A tyrosine, followed in its loop by two glutamates, lay at the centre of the site that an antibody Fv was designed to recognize on ATP phosphoribosyltransferase from Aspergillaceae. Around it ran a helix, several strands and a neighbouring loop. Every structure and binding effect described here came from calculation, not experiment.

Target: MSTSSAGPERYKLIFFVPLEHVEQCKEAVFATGAGCFPGGKYTKCCFQTQGQGQFLPSGGANPAIGAVGQLERVEEMKVEVMCVGRSIMLDAVRELIKAHPYEEVAYEVYRMEEV

Starting Fv: VH: QVQLVQSGAEVKKPGSSVKVSCKASGGNFRSSVIGWVRQAPGQGLEWVGSVYVFFDVTNYARKFQGRVTITADKSSNIAYMELTSLRFEDTAVYYCARLSLFNPPPHTSRQRRVPDVWGQGTTVTVSS VL: QSALTQPPSASGSPGQSVTISCTGTYNDVGNLAFVSWYQQHAGKVPKLMIFEVSNRMSGVPDRFSGSKSGNTASLTVSGLQAEDEADYYCSSFLAGTKERVFGGGTKLTVL

Folding the sequences together gives this model.
């Protein structure tokens, strides 16, 4: 059983965006205080990776992208940003949704274990 | 199963405001995106805007920007659309709808919601 | 003025097939648009029939089919029946303005 932390909980926000829109999304996310480490010495911190999303549409699917039985690869920028505290994490997701080019945003939020 | 039930018909004067409610039952309202669509008599469907309920993020069609406010009350599972400075051409049936994703591919930004479940509509009549 | 253009009317006799077109005025419709189709009987709420170009909603007969070629989506109703008489709307999302749009609608008459 781990002990609870005295400091604010930390979250990893991960999102996926077309390469040409990544800077506008990062800017919106950083403006909330996401990507700031305690003490304020480093701001606008993230790790980003240009990569490919992959999926295979299976039987019963009628995909909007690709075709059943054909492996699809989609170029994406994956961005990872640490958020200190739940309120900053929620603000970051909110501003990401506003800034993202699509009405639905592919993102994930992980609560970081304190080790 | 998801159901959307809207508030009753309204008769309003030009220059006034109307606030239409849309109560959701079934499904998960907190994770919902609720959209609003109107239809003037004898006319087609027209998008008004939406709210991403959990984050309270709204998107308004440019035609309505500045006159519409879309909100959601997570505790009561009710979404609202308020339209101000009403004009005669705002006479229409106003629908709420839940926007759904159908088996989106993981780990990509290539996803779109679509209005799926519709409320029964609310007739708003603007007359002097 | 809609970014999606539909013919204002279409007609056919029982048992025939009718195709309703939906042509985009933007490249988004032709490339990444997730076109959906709605049926609306007089005095009724719209009903989602087809999503993501060609996927039928549960309970929609297989005589309704959707397709896309270039900047045009199509709804085909085969084996026309009297109850198919309704207004039909296509819809998509415009990423640039983050707005959903509907076509102007097509009144389908079964003769």
């Amino acid at each position: 059983m781990s002990t609870s932390s005295a400091g604010p909980e930390r979250y990893k926000l991960i999102f996926f965006v077309p390469l040409e829109h990544v800077e506008q999304c990062k800017e919106a996310v950083f403006a909330t205080g996401a990507g700031c480490f305690p003490g304020g010495k480093y701001t606008k911190c993230c790790f980003q990776t240009q990569g490919q999303g992959q999926f295979l549409p299976s039987g019963g699917a009628n995909p909007a992208i690709g075709a059943v039985g054909q492996l699809e690869r989609v170029e994406e920028m994956k961005v990872e940003v640490m958020c200190v505290g739940r309120s900053i994490m929620l603000d970051a997701v909110r501003e990401l949704i506003k800034a993202h080019p699509y009405e639905e945003v592919a993102y994930e939020v992980y609560r970081m274990e304190e080790v | 199963q998801v159901q959307l039930v809207q508030s009753g018909a309204e008769v309003k004067k030009p220059g006034s405001s109307v606030k239409v409610s849309c109560k959701a039952s079934g499904g998960n309202f907190r994770s919902s995106v609720i959209g609003w669509v109107r239809q003037a008599p004898g006319q087609g469907l027209e998008w008004v805007g939406s709210v991403y309920v959990f984050f309270d993020v709204t998107n308004y069609a440019r035609k309505f920007q500045g006159r519409v406010t879309i909100t959601a009350d997570k505790s009561s599972n009710i979404a609202y659309m308020e339209l101000t400075s009403l004009r005669f051409e705002d006479t229409a049936v106003y629908y709420c709808a839940r926007l759904s994703l159908f088996n989106p591919p993981p780990h990509t930004s290539r996803q779109r919601r679509v209005p799926d479940v519709w409320g029964q509509g609310t007739t708003v009549t603007v007359s002097s | 003025q809609s970014a999606l253009t539909q013919p204002p009317s279409a007609s056919g006799s029982p048992g025939q097939s009718v195709t309703i077109s939906c042509t985009g005025t933007y490249n988004d419709v032709g490339n990444l648009a997730f076109v959906s189709w709605y049926q609306q009987h007089a005095g009724k709420v719209p009903k989602l029939m087809i999503f993501e170009v060609s996927n039928r909603m549960s309970g929609v007969p297989d005589r309704f089919s959707g397709s896309k070629s270039g900047n045009t989506a199509s709804l085909t109703v085969s084996g026309l029946q009297a109850e198919d008489e309704a207004d039909y709307y296509c819809s998509s999302f415009l990423a640039g303005t983050k707005e959903r749009v509907f076509g102007g609608g097509t009144k389908l008459t079964v003769l």

Numbering is sequential along each chain. Antibody residues are marked VH or VL, and residues with no chain label belong to the target.

In the starting model, CDR-H2 rested on the helix bearing Val93, Arg94 and Ile97. CDR-H3 reached across Phe16, Phe55 and the central Tyr102, while VH Arg113 and VL Arg100 formed salt bridges with Glu104 and Glu103, respectively. This Fv was the first lead, and each variant was built on and compared with the lead of the moment.

With VH Phe55→Tyr, Val57→Leu and His107→Glu, the predicted complex weakened. VH Tyr55 kept its helix contacts and added a hydrogen bond to Tyr107, but VH Leu57 lost touch with Arg94. In CDR-H3, VH Glu107 traded a hydrogen bond to Glu108 for a close approach of like charges, a plausible source of the loss.

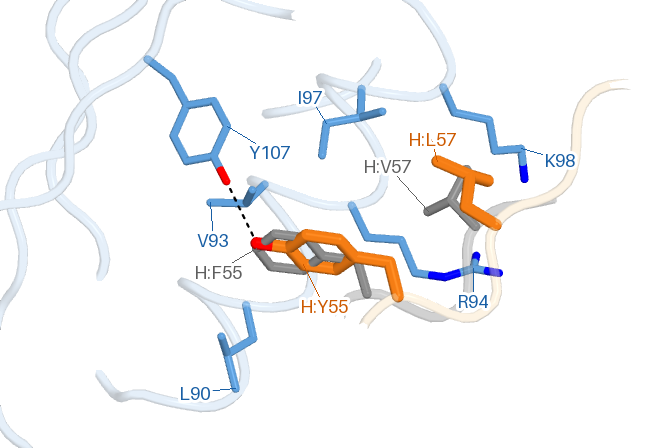
VH Phe55→Tyr and Val57→Leu beside Arg94, Ile97 and Tyr107, with old side chains gray, new ones orange and target residues blue. Throughout, dashed lines are the polar contacts of just the one model drawn; the description keeps to bonds found in a majority of the models.

For VH Tyr52→His with VL Gly96→Pro, the computed consequence was a gain. VH His52 only grazed Ile97, against which the tyrosine had packed. In CDR-L3, however, VL Pro96 met His21 and Pro101 where glycine had made no lasting contact, and VL Lys98 settled against Pro101 and Tyr102. Proline may have steadied this loop, although neither replacement was tested alone. Both entered the current lead.

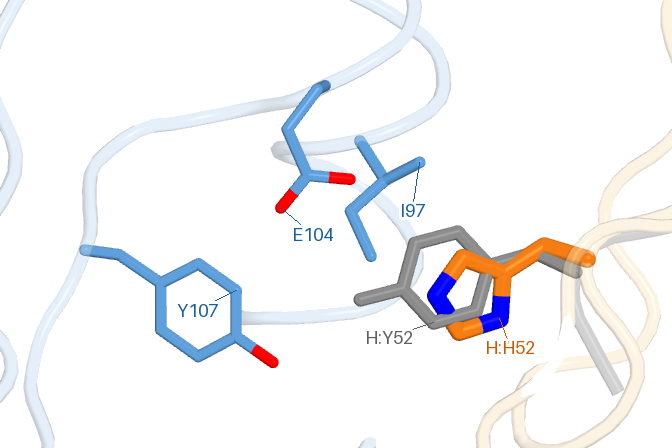
VH Tyr52→His near Ile97, Glu104 and Tyr107.

Incorporating VH His52→Trp, VL Ala33→Trp and VL Arg100→Asn was predicted to reduce affinity sharply. VH Trp52 packed against Ile97 and Glu104, while VL Trp33 merely brushed Ile65 and Tyr102. VL Asn100 reduced the salt bridge with Glu103 to a hydrogen bond, and the added bulk apparently did not compensate for the missing charge.

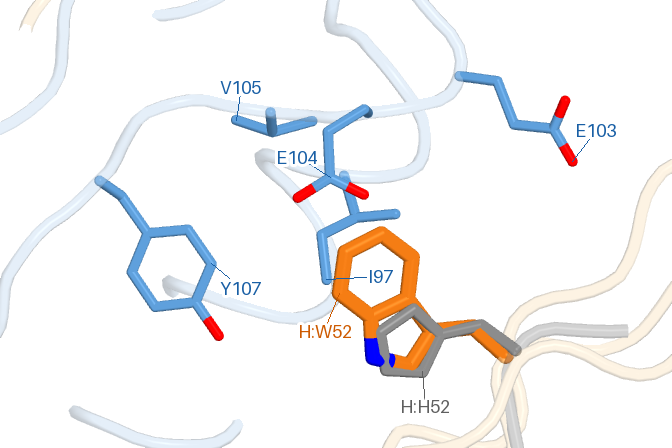
VH His52→Trp among Ile97, Glu103 and Glu104.

On the prediction for VH Ser50→Asp and Phe55→Leu, binding became much weaker, and no reliable bound arrangement emerged. In the lead, VH Ser50 hydrogen-bonded to Glu103 and VH Phe55 covered the helix from Leu90 to Ile97. Aspartate would probably repel that glutamate, and leucine offered the helix less surface.

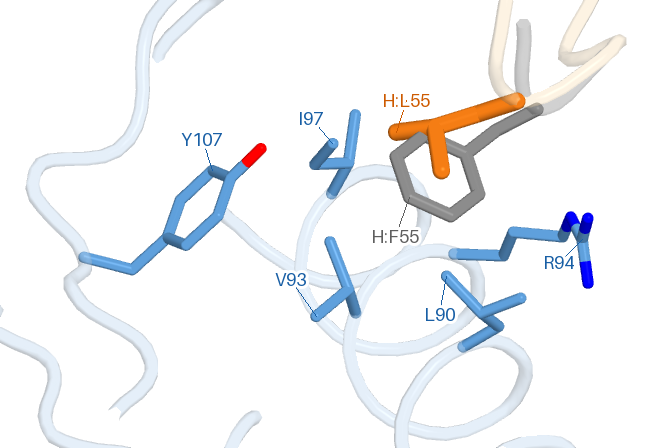
VH Phe55→Leu at Leu90, Val93, Arg94 and Ile97.

VH Ser50→Leu, Thr108→Val and Ser109→His likely made the Fv a looser binder than the current lead. VH Leu50 could not hydrogen-bond to Glu103, and VH Val108 kept Phe55 but lost Gly53. VH His109 retained a side-chain hydrogen bond to Glu76 without the backbone one. Small hydroxyl-bearing residues seemed to suit this group of positions better.

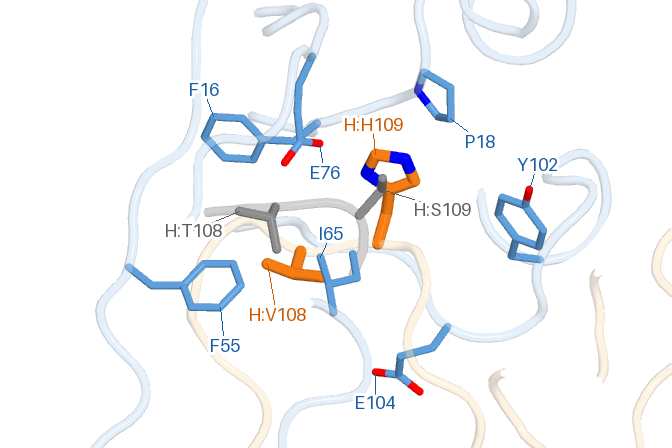
VH Ser109→His and Thr108→Val near Pro18, Phe55, Glu76 and Tyr102.

Owing to VH Arg112→Asp and VL Lys98→Thr, the modelled complex weakened. VH Asp112 gave up packing on Tyr102 and brought a negative charge near Glu103. VL Lys98 had hydrogen-bonded to the backbone of Ile97, Lys98 and His100, where carbonyls at the end of the helix would welcome a positive group. Threonine, presumably too short, made no lasting contact.

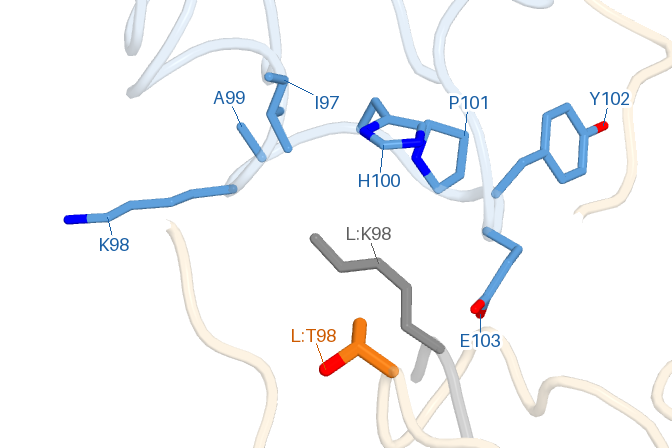
VL Lys98→Thr beside Ile97, Lys98, His100 and Pro101.

The pairing of VH Arg110→Asn with VL Ser54→Gly made no appreciable difference to predicted complex formation. VH Asn110 kept Ile65 and exchanged Val74 for Tyr102. VL Gly54 lost Asn62, but VL Asn55 took up packing and a backbone hydrogen bond there, perhaps in compensation. The current lead was retained.

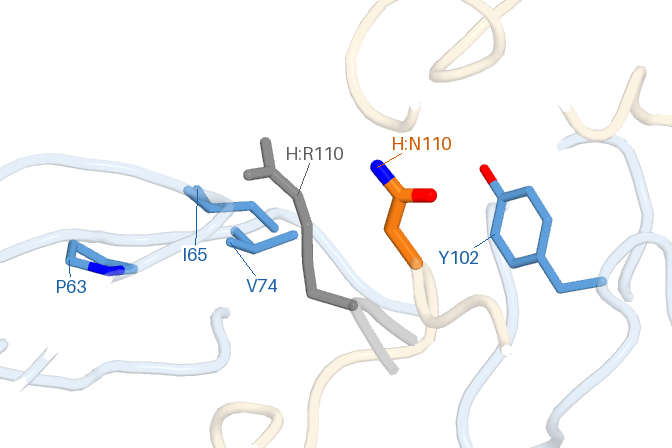
VH Arg110→Asn among Ile65, Val74 and Tyr102.

Introducing VL Ser54→Asn, Phe93→Leu and Lys98→Trp lowered the expected affinity. VL Asn54 no longer held Asn62, and VL Leu93 lost the phenylalanine's packing on Tyr102 and Glu103. VL Trp98 still reached Tyr102 but, like threonine, made none of the lysine's backbone hydrogen bonds, suggesting that size could not stand in for the amino group.

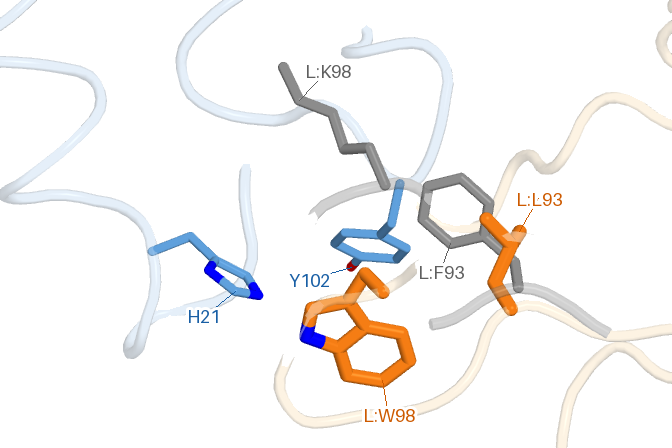
VL Lys98→Trp and Phe93→Leu near His21 and Tyr102, with the old binder laid onto the new pose.

VL Glu52→Asn and Pro96→Ile left predicted binding about the same, and were not adopted. VL Asn52 packed on Ala64, whereas the glutamate had only skimmed Asn62. VL Ile96 lost the proline's contacts with His21 and Pro101. Either gains elsewhere, including VL Asn55 on Asn62, offset this, or those contacts mattered little.

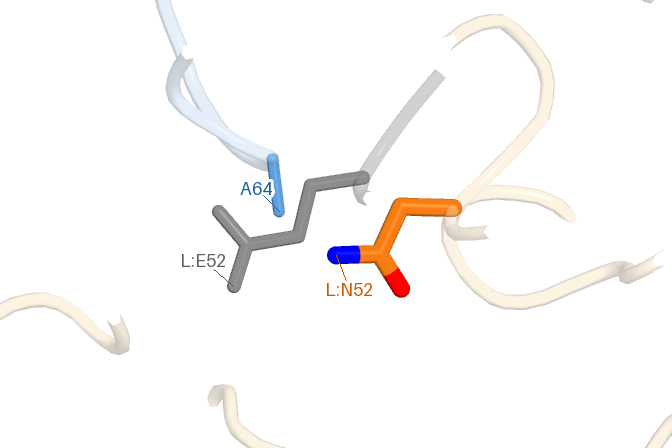
VL Glu52→Asn beside Ala64.

VH Phe55→Leu with Leu101→Pro likely loosened binding relative to the current lead. VH Leu55 kept Val93 and the backbone hydrogen bond to Arg94 but no longer packed on Leu90, Arg94 or Ile97, and VH Pro101 scarcely reached Glu104. Since this variant still had a modelled pose, VH Asp50 had probably contributed to the larger loss seen earlier with the same leucine.

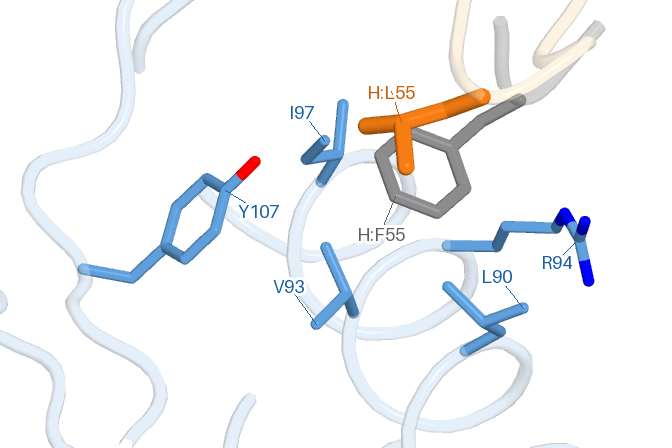
VH Phe55→Leu facing Leu90, Val93, Arg94 and Ile97.

With VH Val57→Ser, VH Leu99→Val and VL Ser54→His, the predicted complex weakened greatly and could not be placed with confidence. In the lead, VH Val57 packed on Ile97 and Lys98, VH Leu99 grazed Glu103, and VL Ser54 lay against Asn62. Losing nonpolar cover on the helix was one possible cause, but no contacts were available to test it.

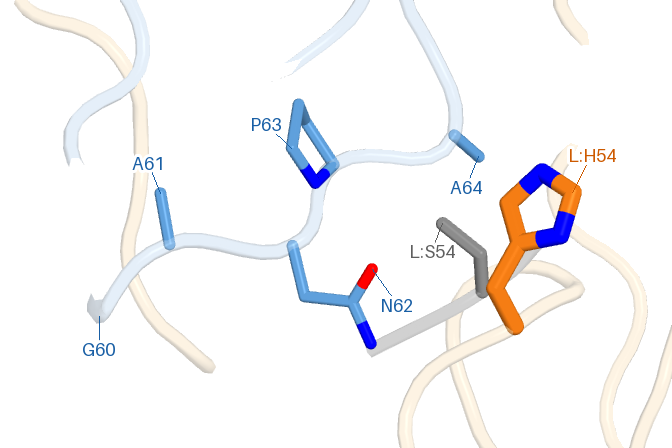
VL Ser54→His by the loop from Gly60 to Ala64.

The computed consequence of VH Phe55→Asp and VL Val53→Thr was a large loss, again without a dependable pose. VL Val53 had made no persistent contact, so suspicion fell on VH Asp55. A carboxylate would be costly to bury against Leu90, Val93 and Ile97, even with Arg94 nearby.

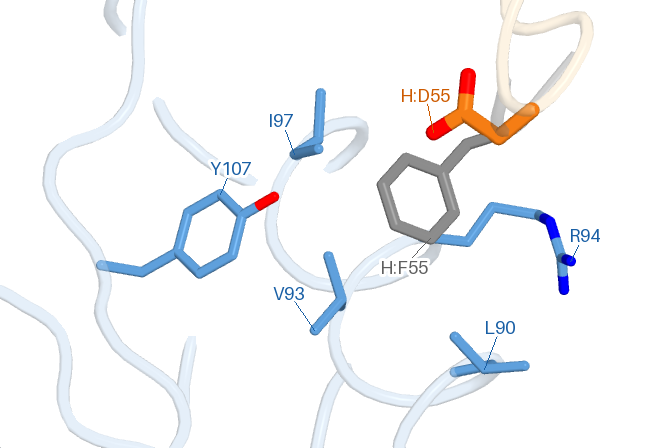
VH Phe55→Asp at Leu90, Val93, Arg94 and Ile97.

Incorporating VH His52→Arg and VL Asn55→Arg did not appreciably alter predicted affinity. VH Arg52 packed on Ile97, hydrogen-bonded to the Glu103 backbone and formed a salt bridge with Glu104. VL Arg55 shifted from Ala61 to Pro63 and Ala64. Meanwhile CDR-H3 lost packing on Gly53, Glu104 and Ala106, which may have cancelled any benefit. The current lead stood.

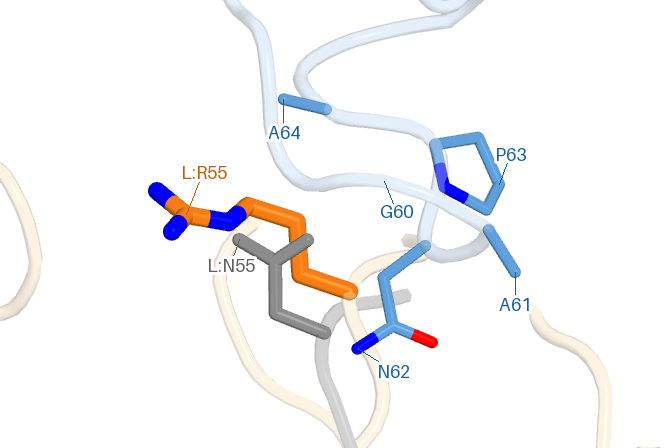
VL Asn55→Arg alongside Ala61, Pro63 and Ala64.

On the prediction for VH His52→Arg, Pro105→Ile and His107→Phe, binding became stronger. VH Arg52 made the same contacts as in the preceding variant. VH Ile105 added Ile65 to its packing on Phe55, and VH Phe107 lay against Phe16 and Gly53, giving up the hydrogen bond to Glu108. Because the arginine had brought no net gain in other company, better nonpolar coverage by CDR-H3 was the likelier explanation. All three replacements passed into the current lead.

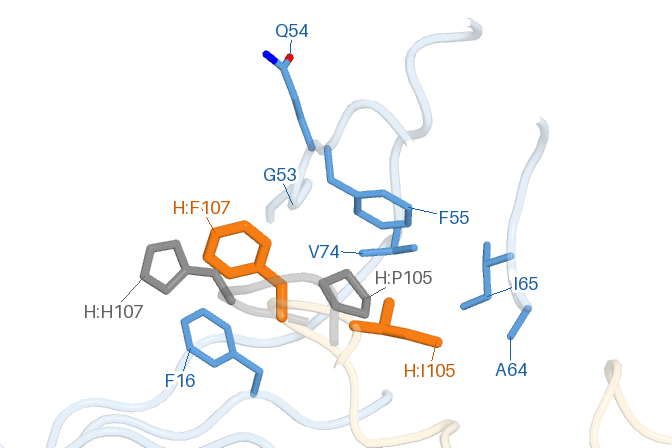
VH His107→Phe and Pro105→Ile among Phe16, Gly53, Phe55 and Ile65.

VH Arg52→Gly, Phe54→Leu and Phe55→Tyr likely made a far looser binder. VH Gly52 abandoned Ile97, Glu103 and Glu104, and VH Leu54 lost Leu90. VH Tyr55 preserved the ring's packing on the helix, so the stripping of its neighbours seemed the more probable cause.

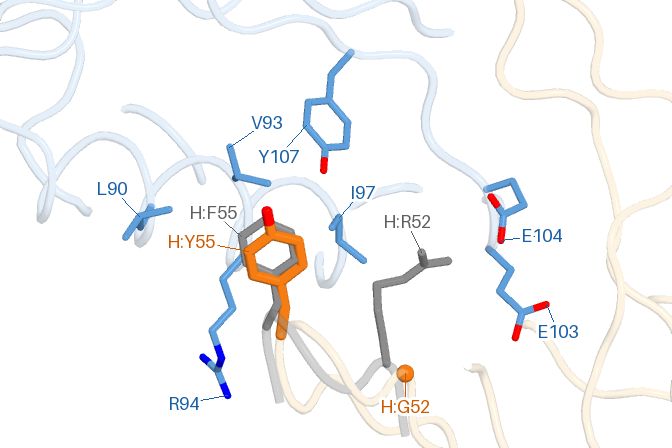
VH Phe55→Tyr and Arg52→Gly near Arg94, Ile97, Glu103 and Glu104.

Owing to VH Leu99→Thr, VH Phe107→Leu and VL Glu52→Tyr, the modelled complex weakened. VH Thr99 lost only a faint contact with Glu103, and VL Tyr52 packed more closely on Ala64. VH Leu107 held Phe16 but not Gly53, and VH Pro106 came away from Phe55, hinting that a flat ring seated the loop better.

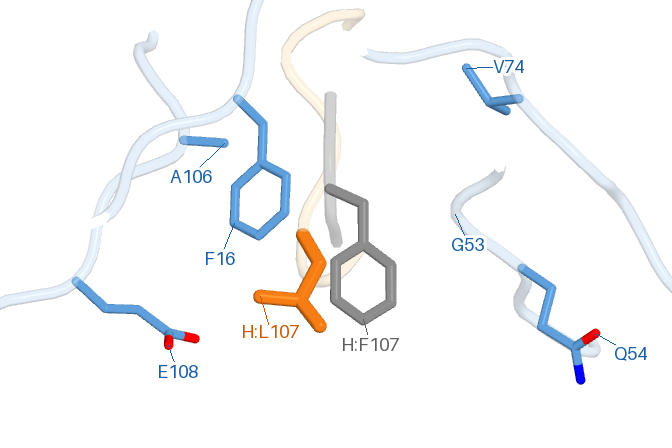
VH Phe107→Leu near Phe16 and Gly53.

For VH Leu101→Phe with Phe107→Ala, the predicted consequence was a loss. VH Phe101 packed on Glu104 as leucine had. VH Ala107 still touched Phe16, but Gly53 was released, as were the contacts of VH Ile105 with Ile65 and VH Pro106 with Phe55. New polar bonds from CDR-H3 to Glu76 apparently did not repay the lost packing.

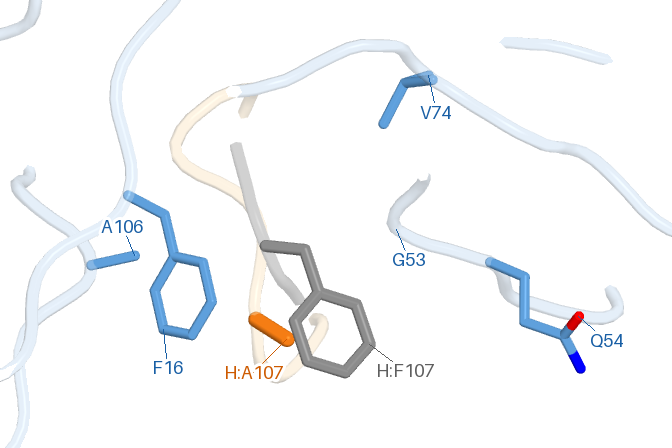
VH Leu101→Phe was accompanied by VH Phe107→Ala, which is shown near Phe16, Gly53 and Val74.

The best design overall thus carried VH Tyr52→Arg, VH Pro105→Ile, VH His107→Phe and VL Gly96→Pro. It was predicted to bind far better than the starting Fv, with a confidently modelled interface.

Final Fv: VH: QVQLVQSGAEVKKPGSSVKVSCKASGGNFRSSVIGWVRQAPGQGLEWVGSVRVFFDVTNYARKFQGRVTITADKSSNIAYMELTSLRFEDTAVYYCARLSLFNPIPFTSRQRRVPDVWGQGTTVTVSS VL: QSALTQPPSASGSPGQSVTISCTGTYNDVGNLAFVSWYQQHAGKVPKLMIFEVSNRMSGVPDRFSGSKSGNTASLTVSGLQAEDEADYYCSSFLAPTKERVFGGGTKLTVL

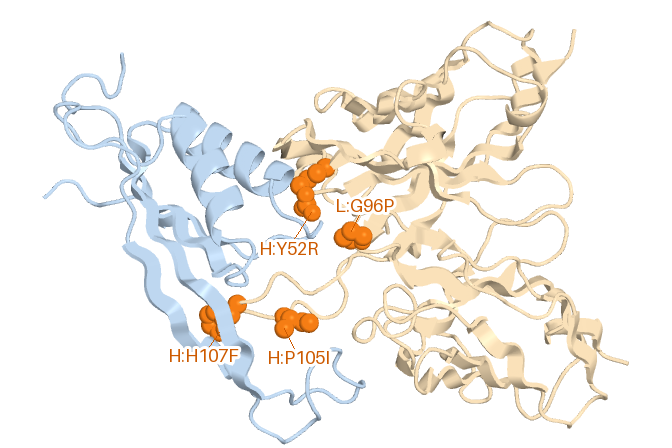
The final complex, with the target pale blue, the Fv pale orange and side chains that differ from the start as orange spheres.

Taken together, the predictions favored nonpolar cover on both sides of a charged centre, although grouped replacements left each individual contribution uncertain. The helix from Leu90 to Lys98 was best served by phenylalanines at VH 54 and 55 and valine at VH 57. The surface formed by Phe16, Gly53, Phe55 and Ile65 favored isoleucine at VH 105 and an aromatic ring at VH 107.

Between them, the predictions favored positive charges and hydrogen-bond donors: arginines at VH 52 and 113 for Glu104, VL Arg100 and the small VH Ser50 for Glu103, and VL Lys98 for the backbone at the end of the helix. VH Arg112 packed on Tyr102, and VH Thr108 and Ser109 supplied compact polar contacts. VH 110 and VL 52, 55 and 96 appeared more permissive. The changes to avoid, on these predictions, were acidic side chains near Glu103 or Glu108 or against the helix, smaller residues at VH 55 and 107, and removal of the positive groups at VL 98 and 100.